User: What surface does this minibinder cover on its target, the LPS-assembly lipoprotein from Aquisalinus?

Target sequence: MSKVVSMKSMLKASAALALAAMTAACGFSPLYAERGAGLQASLSGIDITRIESETDAGYLLQSELQRRFRTGAAASHGLDIELDEKTLSEAITRQATTVQFTIRLIANYELRDVDGTVVLRDSAQAVTSYGAVPSQYATLVAREEAIRVASQMLADDIEIDLVLHFKNFN

Starting binder: SLAAELESAQSAFAVALLDYVESGGKGKEELSKAFKSLTESYKKVIENLDEVSKQELFGYQHNKNVAEKAYKKVTN

The predicted pose of the binder on its target:
């Protein structure tokens, strides 16, 4: 690989690599698409009945799961989720000039069949972080983005657990 | 690069996992081999994270944990 690249091409390549690392961090989702039709049919039978959350993380997780499941009118299962959020702050430097927040989302969930019987009970968790900046508004935006990332990570975990359940590997 | 090796190992593991699940359990040796390769690739990336953010570390650790969970569920 000895091809010469310009400064602009190197910058675009670095941005693309960062995006690829983030999609690789999503694990199965991009690679799943080639084989996903049968798995999608299983997930489209799941209705997200309730996500209990004290914060906006519940809305973000519900939106992400609905996008993935694409549930039809004839749902065969209901999914109930209890979402817990823990936030921890820490100073990054000895001067405490930079503060970083770590967010842990824990989803405890139950899958119920048409009879209301719990057929799967499991949990998933995701950890993410964001840095405090001088602007309070910019910090709130960073927090929301960190929660959105954590919700995507939770959705990845929950999705594969559900797929394995319908393939009888739970 | 380490990122490229990880991406390749993840793809190989995902294919092996789906083949194993869709065949009803055939190809366990290929799945185990792909899992070991993926685990080694994550170890290399995580050990060389001096230059990356905590968010990247958490992402790699999460994906590693998801793969381990899936592997254990289908092989146990």
């Amino acid at each position: 690989m000895s091809k010469v690249v310009s400064m602009k091409s190197m910058l675009k390549a670095s941005a693309a690599l960062a995006l690829a690392a983030m999609t690789a961090a999503c694990g199965f989702s991009p690679l799943y698409a080639e084989r996903g039709a049968g798995l999608q049919a299983s997930l489209s039978g799941i209705d997200i009945t309730r996500i209990e959350s004290e914060t906006d993380a519940g809305y973000l997780l519900q939106s992400e799961l609905q996008r993935r499941f694409r549930t039809g009118a004839a749902a065969s299962h209901g999914l109930d989720i209890e979402l817990d959020e823990k936030t921890l702050s820490e100073a990054i430097t000895r001067q405490a000039t930079t503060v970083q927040f770590t967010i842990r989302l824990i989803a405890n969930y139950e899958l119920r069949d048409v009879d209301g019987t719990v057929v799967l009970r499991d949990s998933a968790q995701a950890v993410t972080s964001y840095g405090a900046v001088p602007s309070q508004y910019a910090t709130l935006v960073a927090r929301e983005e960190a929660i959105r990332v954590a919700s995507q990570m939770l959705a990845d975990d929950i999705e594969i657990d559900l797929v394995l359940h319908f393939k009888n590997f739970n | 690069s380490l990122a490229a090796e990880l991406e390749s190992a993840q793809s190989a593991f995902a294919v092996a996992l789906l083949d194993y699940v869709e065949s009803g359990g055939k190809g366990k040796e290929e799945l185990s081999k792909a899992f070991k390769s993926l685990t080694e690739s994550y170890k290399k990336v995580i050990e060389n994270l001096d230059e990356v953010s905590k968010q990247e570390l958490f992402g790699y650790q999460h994906n590693k944990n998801v793969a381990e969970k899936a592997y254990k569920k289908v092989t146990n």

Reply: Its first and third helices lie across a greasy patch that includes the target's Phe28, Leu31, Tyr32 and Leu164, bordered by acidic residues and a strand carrying Val127. These structures and binding effects are model predictions, so experiments might tell another story.

User: The first candidate changes the binder's glutamine 10 to lysine, lysine 54 to glutamate and asparagine 63 to serine. What happens?

Reply: Gln10 grazes the target's Gly27, Phe28 and Leu31, Lys54 pairs with its Glu90 and rests on Gln100, and Asn63 meets its Cys26. Predicted binding is reduced, and no reliable pose emerges. Glu54 might repel Glu90, but the substitutions cannot be judged separately.

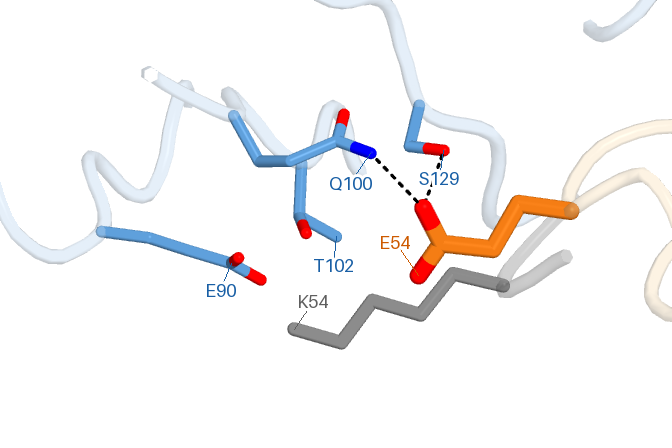
Lysine 54 to glutamate near target Glu90 and Gln100, with the old side chain gray, the new one orange and target residues blue. Only one of the repeated predictions is pictured each time, with dashes for its possible hydrogen bonds; the text goes by what most predictions agree on, which may be fewer bonds.

User: What about leucine 18 to isoleucine?

Reply: Leu18, in the first helix, lies against the target's Tyr32 and Arg35. Predicted binding is essentially unchanged, so the starting design stays. In a shifted pose, Ile18 keeps Arg35 and trades Tyr32 for Leu39, apparently an even exchange.

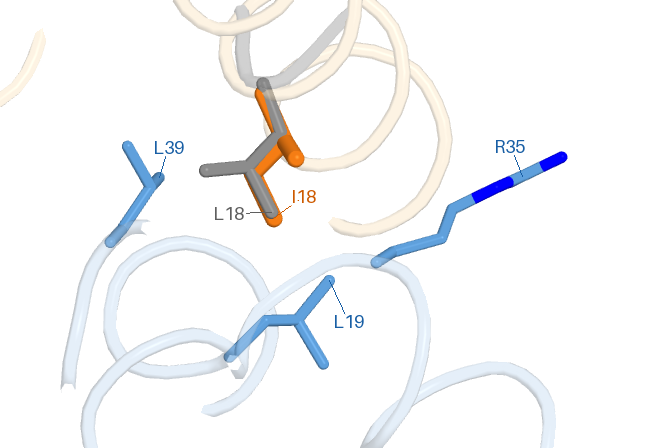
Leucine 18 to isoleucine beside target Arg35 and Leu39, with the old binder laid onto the new pose.

User: And glutamine 10 to lysine, leucine 18 to lysine and phenylalanine 58 to lysine together?

Reply: Gln10 and Leu18 sit as before, while Phe58, in the third helix, covers the target's Thr102, Val127 and Thr128. This candidate scores below the start, and its placement is uncertain. Putting charges where hydrophobic side chains packed is plausibly costly, though no single substitution can be blamed.

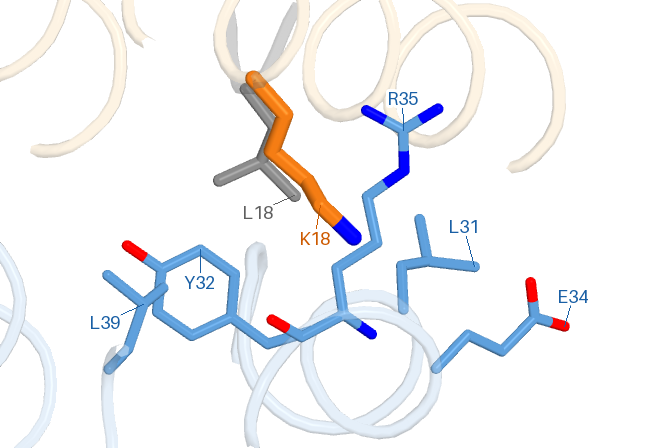
Leucine 18 to lysine near target Tyr32 and Arg35, with the variant laid onto the earlier pose.

User: How does lysine 54 to leucine fare?

Reply: It removes the third helix's salt bridge to the target's Glu90. Predicted binding is greatly improved, making this the best design so far. Leu54 only brushes the target's Gln100 and Ser129, but the binder shifts, with its Val15 replacing Ala14 against target Leu31. The salt bridge seems dispensable, although these contacts hardly explain so large a gain.

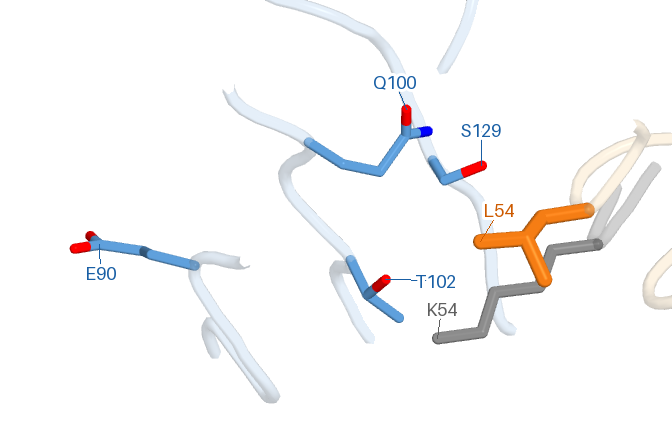
Lysine 54 to leucine near target Glu90, Gln100 and Ser129.

User: Building on that, what does valine 52 to isoleucine do?

Reply: Val52 sits in a binder loop without lasting target contact. The candidate scores about level with the best design so far and is not kept. Ile52 also stays clear of the target, which probably explains the indifference.

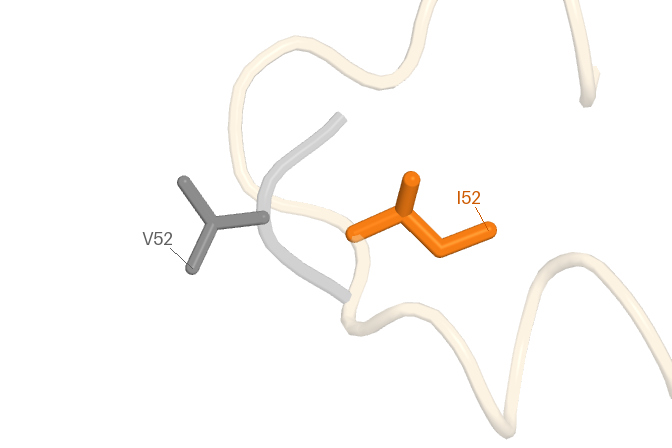
Valine 52 to isoleucine, with the old binder laid onto the new pose and no target residue close enough to draw.

User: What about phenylalanine 13 to alanine, tyrosine 60 to phenylalanine and valine 74 to isoleucine?

Reply: Phe13 now has no consistent target contact, Tyr60 skims the target's Ser14, and Val74 rests on its Leu164 and Phe169. The combination is computed to be unfavorable. Ile74 keeps the same partners, Ala13 and Phe60 make no steady contact, and the binder's Gln55 loses a hydrogen bond to the backbone of target Ser129. Which substitution is responsible remains unclear.

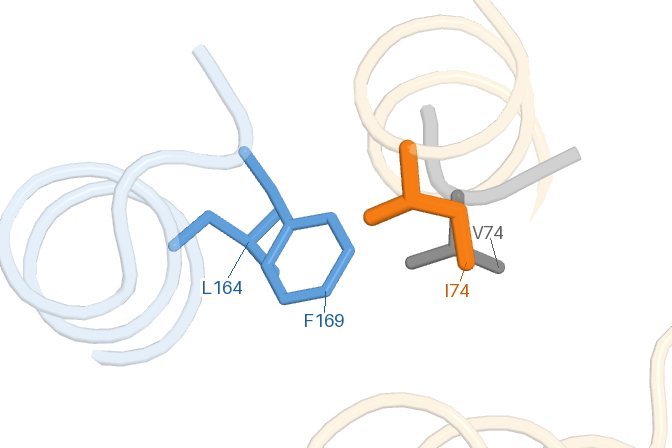
Valine 74 to isoleucine beside target Leu164 and Phe169.

User: And lysine 73 to aspartate?

Reply: Lys73, late in the third helix, forms salt bridges with the target's Asp122 and Asp161 and leans on Leu164. Predicted binding is sharply reduced. Asp73 brings a negative charge close to Asp161, so repulsion probably replaces attraction.

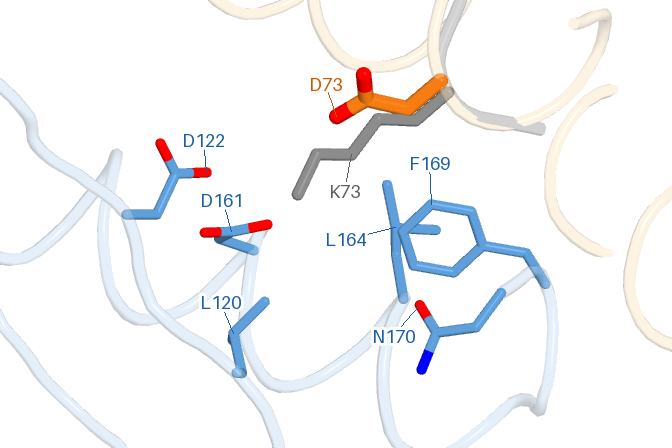
Lysine 73 to aspartate near target Asp122, Asp161 and Leu164.

User: How about leucine 17 to isoleucine?

Reply: In the current pose, Leu17 of the first helix makes no steady target contact. The candidate scores above the best design so far and takes its place. Ile17 reaches the target's Leu164, while the binder's Glu22 gains a salt bridge to target Lys167 and its Lys69 a hydrogen bond to target Tyr109. The different branching may let the helices settle more snugly.

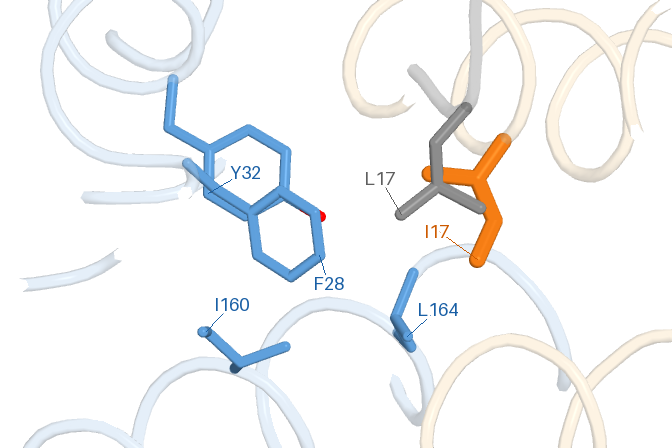
Leucine 17 to isoleucine near target Phe28, Ile160 and Leu164.

User: What happens with lysine 69 to asparagine?

Reply: From the third helix, Lys69 pairs with the target's Asp157 and Asp161 and hydrogen bonds to Tyr109 and the Ser123 backbone. The substitution is computed to be strongly unfavorable. Asn69 holds none of these contacts, presumably because it lacks both the reach and the charge.

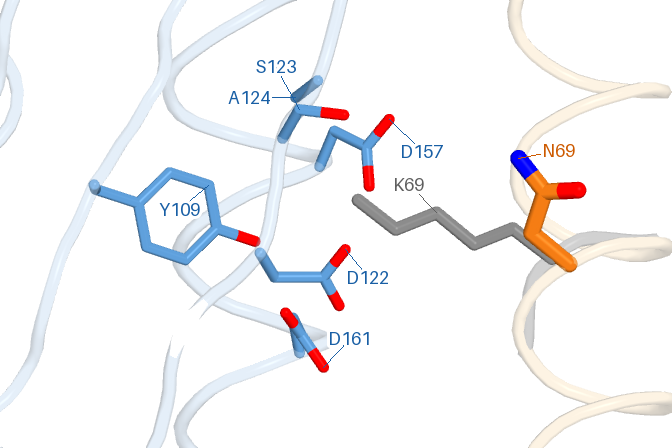
Lysine 69 to asparagine near target Tyr109, Ser123, Asp157 and Asp161.

User: And leucine 49 to proline?

Reply: Leu49 lies in a binder loop with no regular target partner. Predicted binding is reduced. Pro49 has no partner either, but the pose moves and the binder's Glu22 loses its salt bridge to target Lys167. Proline restricts the backbone and may alter how the helices are presented.

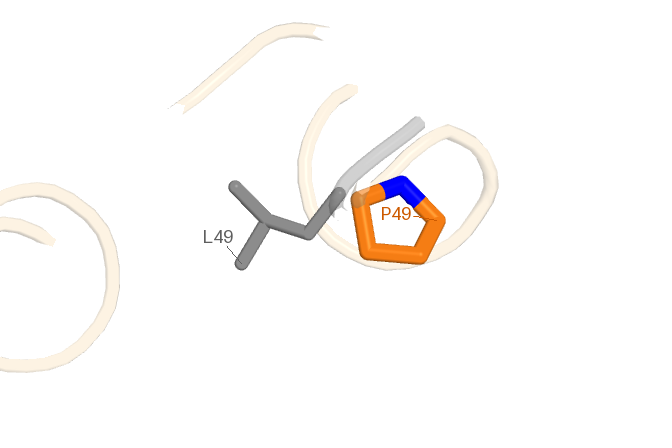
Leucine 49 to proline, with the old binder laid onto the new pose and no target residue within drawing range.

User: What about isoleucine 17 to phenylalanine?

Reply: Ile17 nestles against the target's Leu164. This candidate scores below the best design so far. Phe17 keeps Leu164 and adds the target's Phe28, yet the binder's Leu18 and Glu22 both lose target Arg35. The ring may nudge the first helix aside, costing more than it adds.

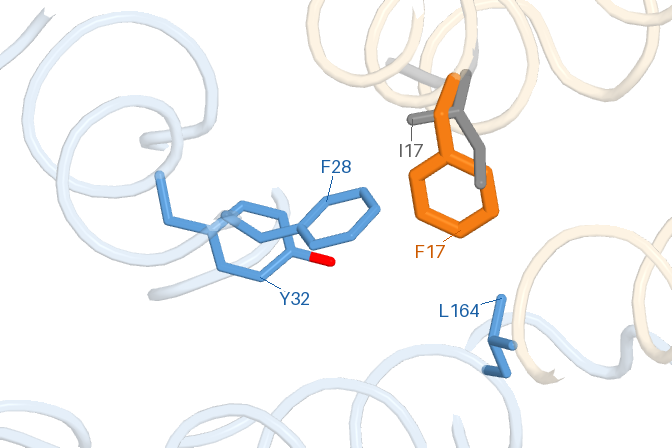
Isoleucine 17 to phenylalanine beside target Phe28 and Leu164, with the old binder laid onto the new pose.

User: How do leucine 18 to tyrosine, phenylalanine 58 to leucine and valine 74 to alanine fare together?

Reply: Leu18 touches the target's Arg35, Phe58 covers its Thr102 and Val127 through Ser129, and Val74 meets its Leu164. Predicted binding is greatly improved, and all three substitutions enter the best design so far. Tyr18 hydrogen bonds to the backbone of target Tyr32 and packs among Tyr32, Arg35, Leu39, Ile160 and Val163. Leu58 keeps Val127 and Thr128, while Ala74 only grazes Leu164 and Phe169. The binder's Asp19 and Glu22 give up their salt bridges to Arg35. Tyrosine's broad packing is a plausible contributor, but this candidate cannot apportion credit.

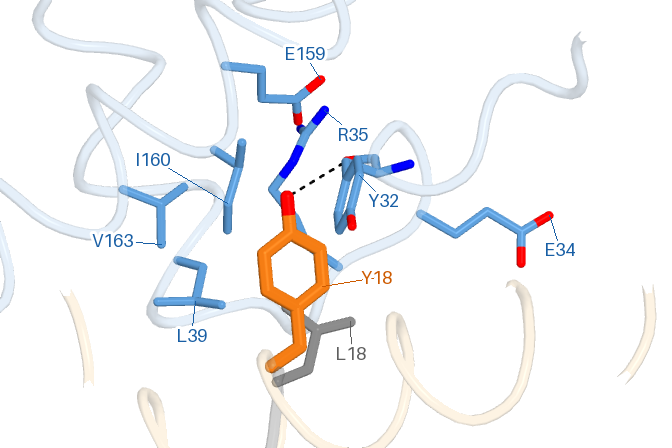
Leucine 18 to tyrosine among target Tyr32, Arg35, Leu39, Ile160 and Val163, with the old binder laid onto the new pose.

User: What does leucine 58 to glutamate do?

Reply: Leu58 lies on the target's strand at Val127 and Thr128. The candidate scores far below the best design so far, with no dependable pose. Covering valine with a carboxylate would probably strip water from the charge without offering it a partner.

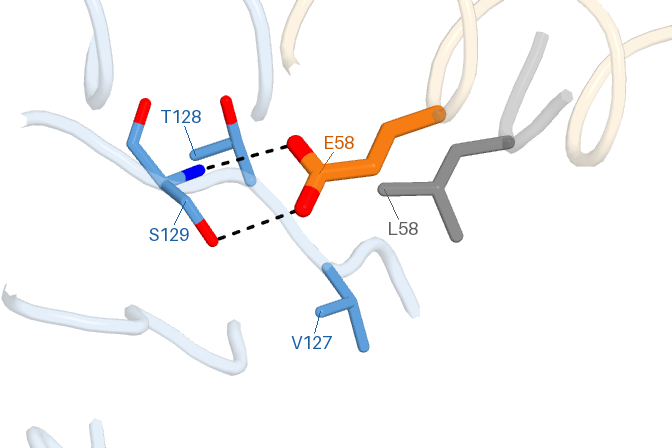
Leucine 58 to glutamate near target Val127, Thr128 and Ser129.

User: And leucine 58 to lysine?

Reply: This replaces the same packing on target Val127 and Thr128. Predicted binding is steeply reduced, and the placement is again uncertain. Since both charges fare poorly while leucine and phenylalanine pack here, the site appears to prefer a hydrophobic side chain.

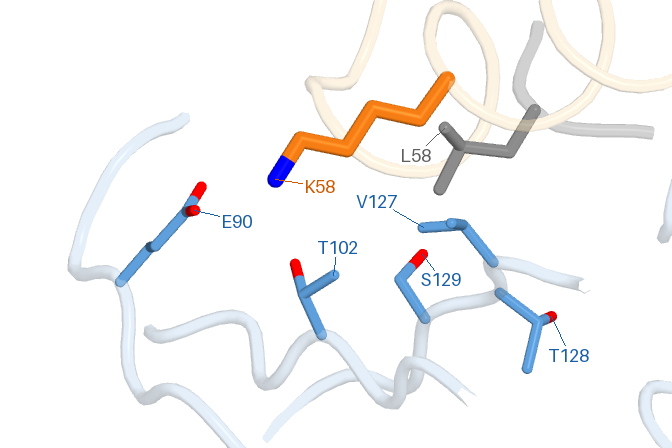
Leucine 58 to lysine near target Val127 and Thr128, with the variant laid onto the earlier pose.

User: What about alanine 74 to valine?

Reply: Ala74, near the binder's end, lightly touches the target's Leu164 and Phe169. Restoring valine is computed to be unfavorable. Val74 packs against both, but the binder shifts and its Tyr18 loses the hydrogen bond to target Tyr32. Alanine therefore helps in this setting, perhaps by leaving room for the first helix to seat.

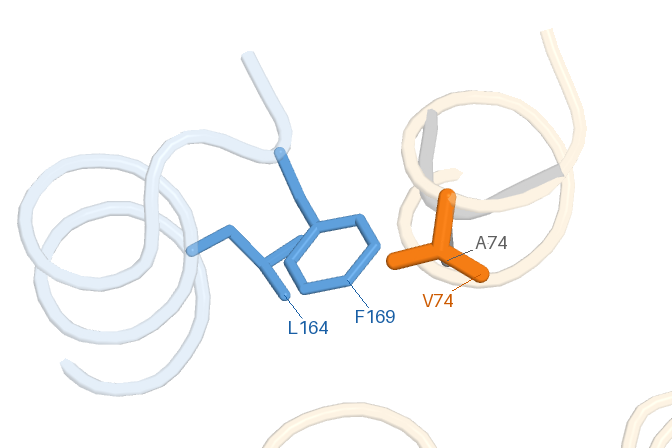
Alanine 74 to valine beside target Leu164 and Phe169, with the old binder laid onto the new pose.

User: How does alanine 67 to leucine fare?

Reply: Ala67, in the third helix, just reaches the target's Tyr32. Predicted binding is much reduced. Leu67 meets target Phe28, but the binder's Gln10 loses target Leu31, its Ala14 loses Tyr32, and Tyr18 loses its hydrogen bond. The extra bulk probably pries the first helix away.

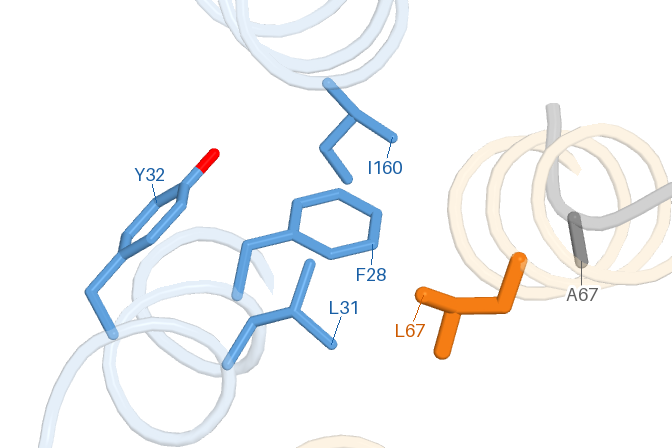
Alanine 67 to leucine near target Phe28, Leu31 and Tyr32.

User: And tyrosine 18 to lysine, histidine 62 to arginine and asparagine 63 to isoleucine?

Reply: Tyr18 sits among the target's Tyr32, Leu39 and their neighbors. His62 packs on target Phe28, Ala126 and Met153 and hydrogen bonds to the Gln125 and Met153 backbones, while Asn63 touches target Phe28 and Leu31. The candidate scores below the best design so far. The binder adopts a different pose, with Lys18 against the target's Leu43, Val163 and Arg68 backbone, Arg62 on its Gln125, and Ile63 on its Met153. Losing several anchors probably explains this, though their shares are unknown.

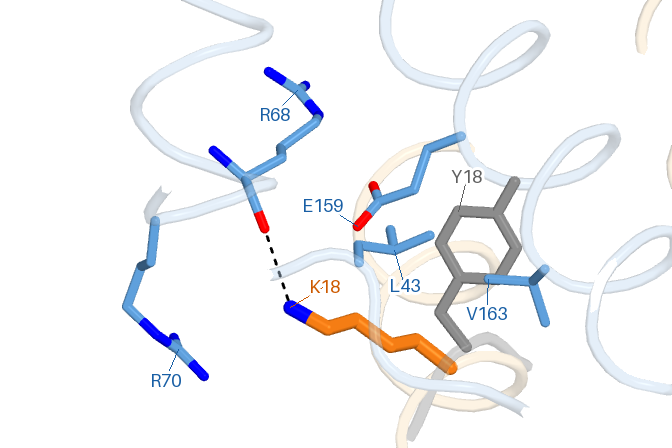
Tyrosine 18 to lysine near target Leu43, Arg68 and Val163, with the old binder laid onto the new pose.

User: Which design is best overall?

Reply: The one carrying Ile17, Tyr18, Leu54, Leu58 and Ala74. Its predicted binding is greatly improved over the start, and its interface is confidently modelled.

Final binder: SLAAELESAQSAFAVAIYDYVESGGKGKEELSKAFKSLTESYKKVIENLDEVSLQELLGYQHNKNVAEKAYKKATN

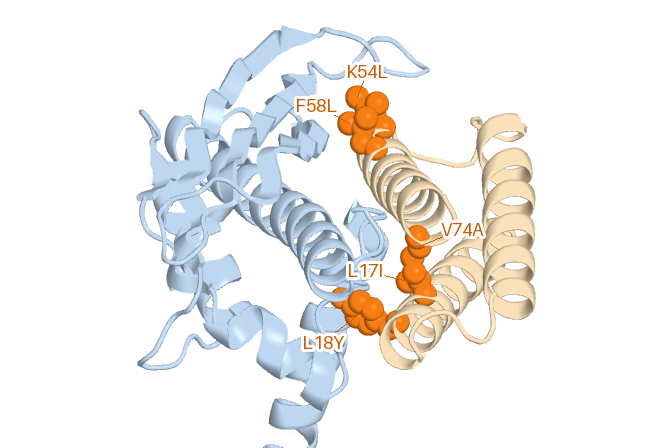
The final complex, with the target pale blue, the binder pale orange and side chains that differ from the start as orange spheres.

User: So what does this target want from a binder?

Reply: The predictions favor long, positive side chains at binder positions 69 and 73, facing the target's Asp122, Asp157 and Asp161, and a hydrophobic one at 58 over its Val127. They prefer leucine to lysine at 54, and isoleucine to leucine or phenylalanine at 17. Tyr18 and His62 combine packing with hydrogen bonds to the target's backbone, although neither one's contribution is isolated. Positions 67 and 74 do best small, apparently letting both helices seat together.

The substitutions to avoid, by these predictions, are a charge at 58, loss of either lysine at 69 or 73, extra bulk at 67 or 74, and proline at 49.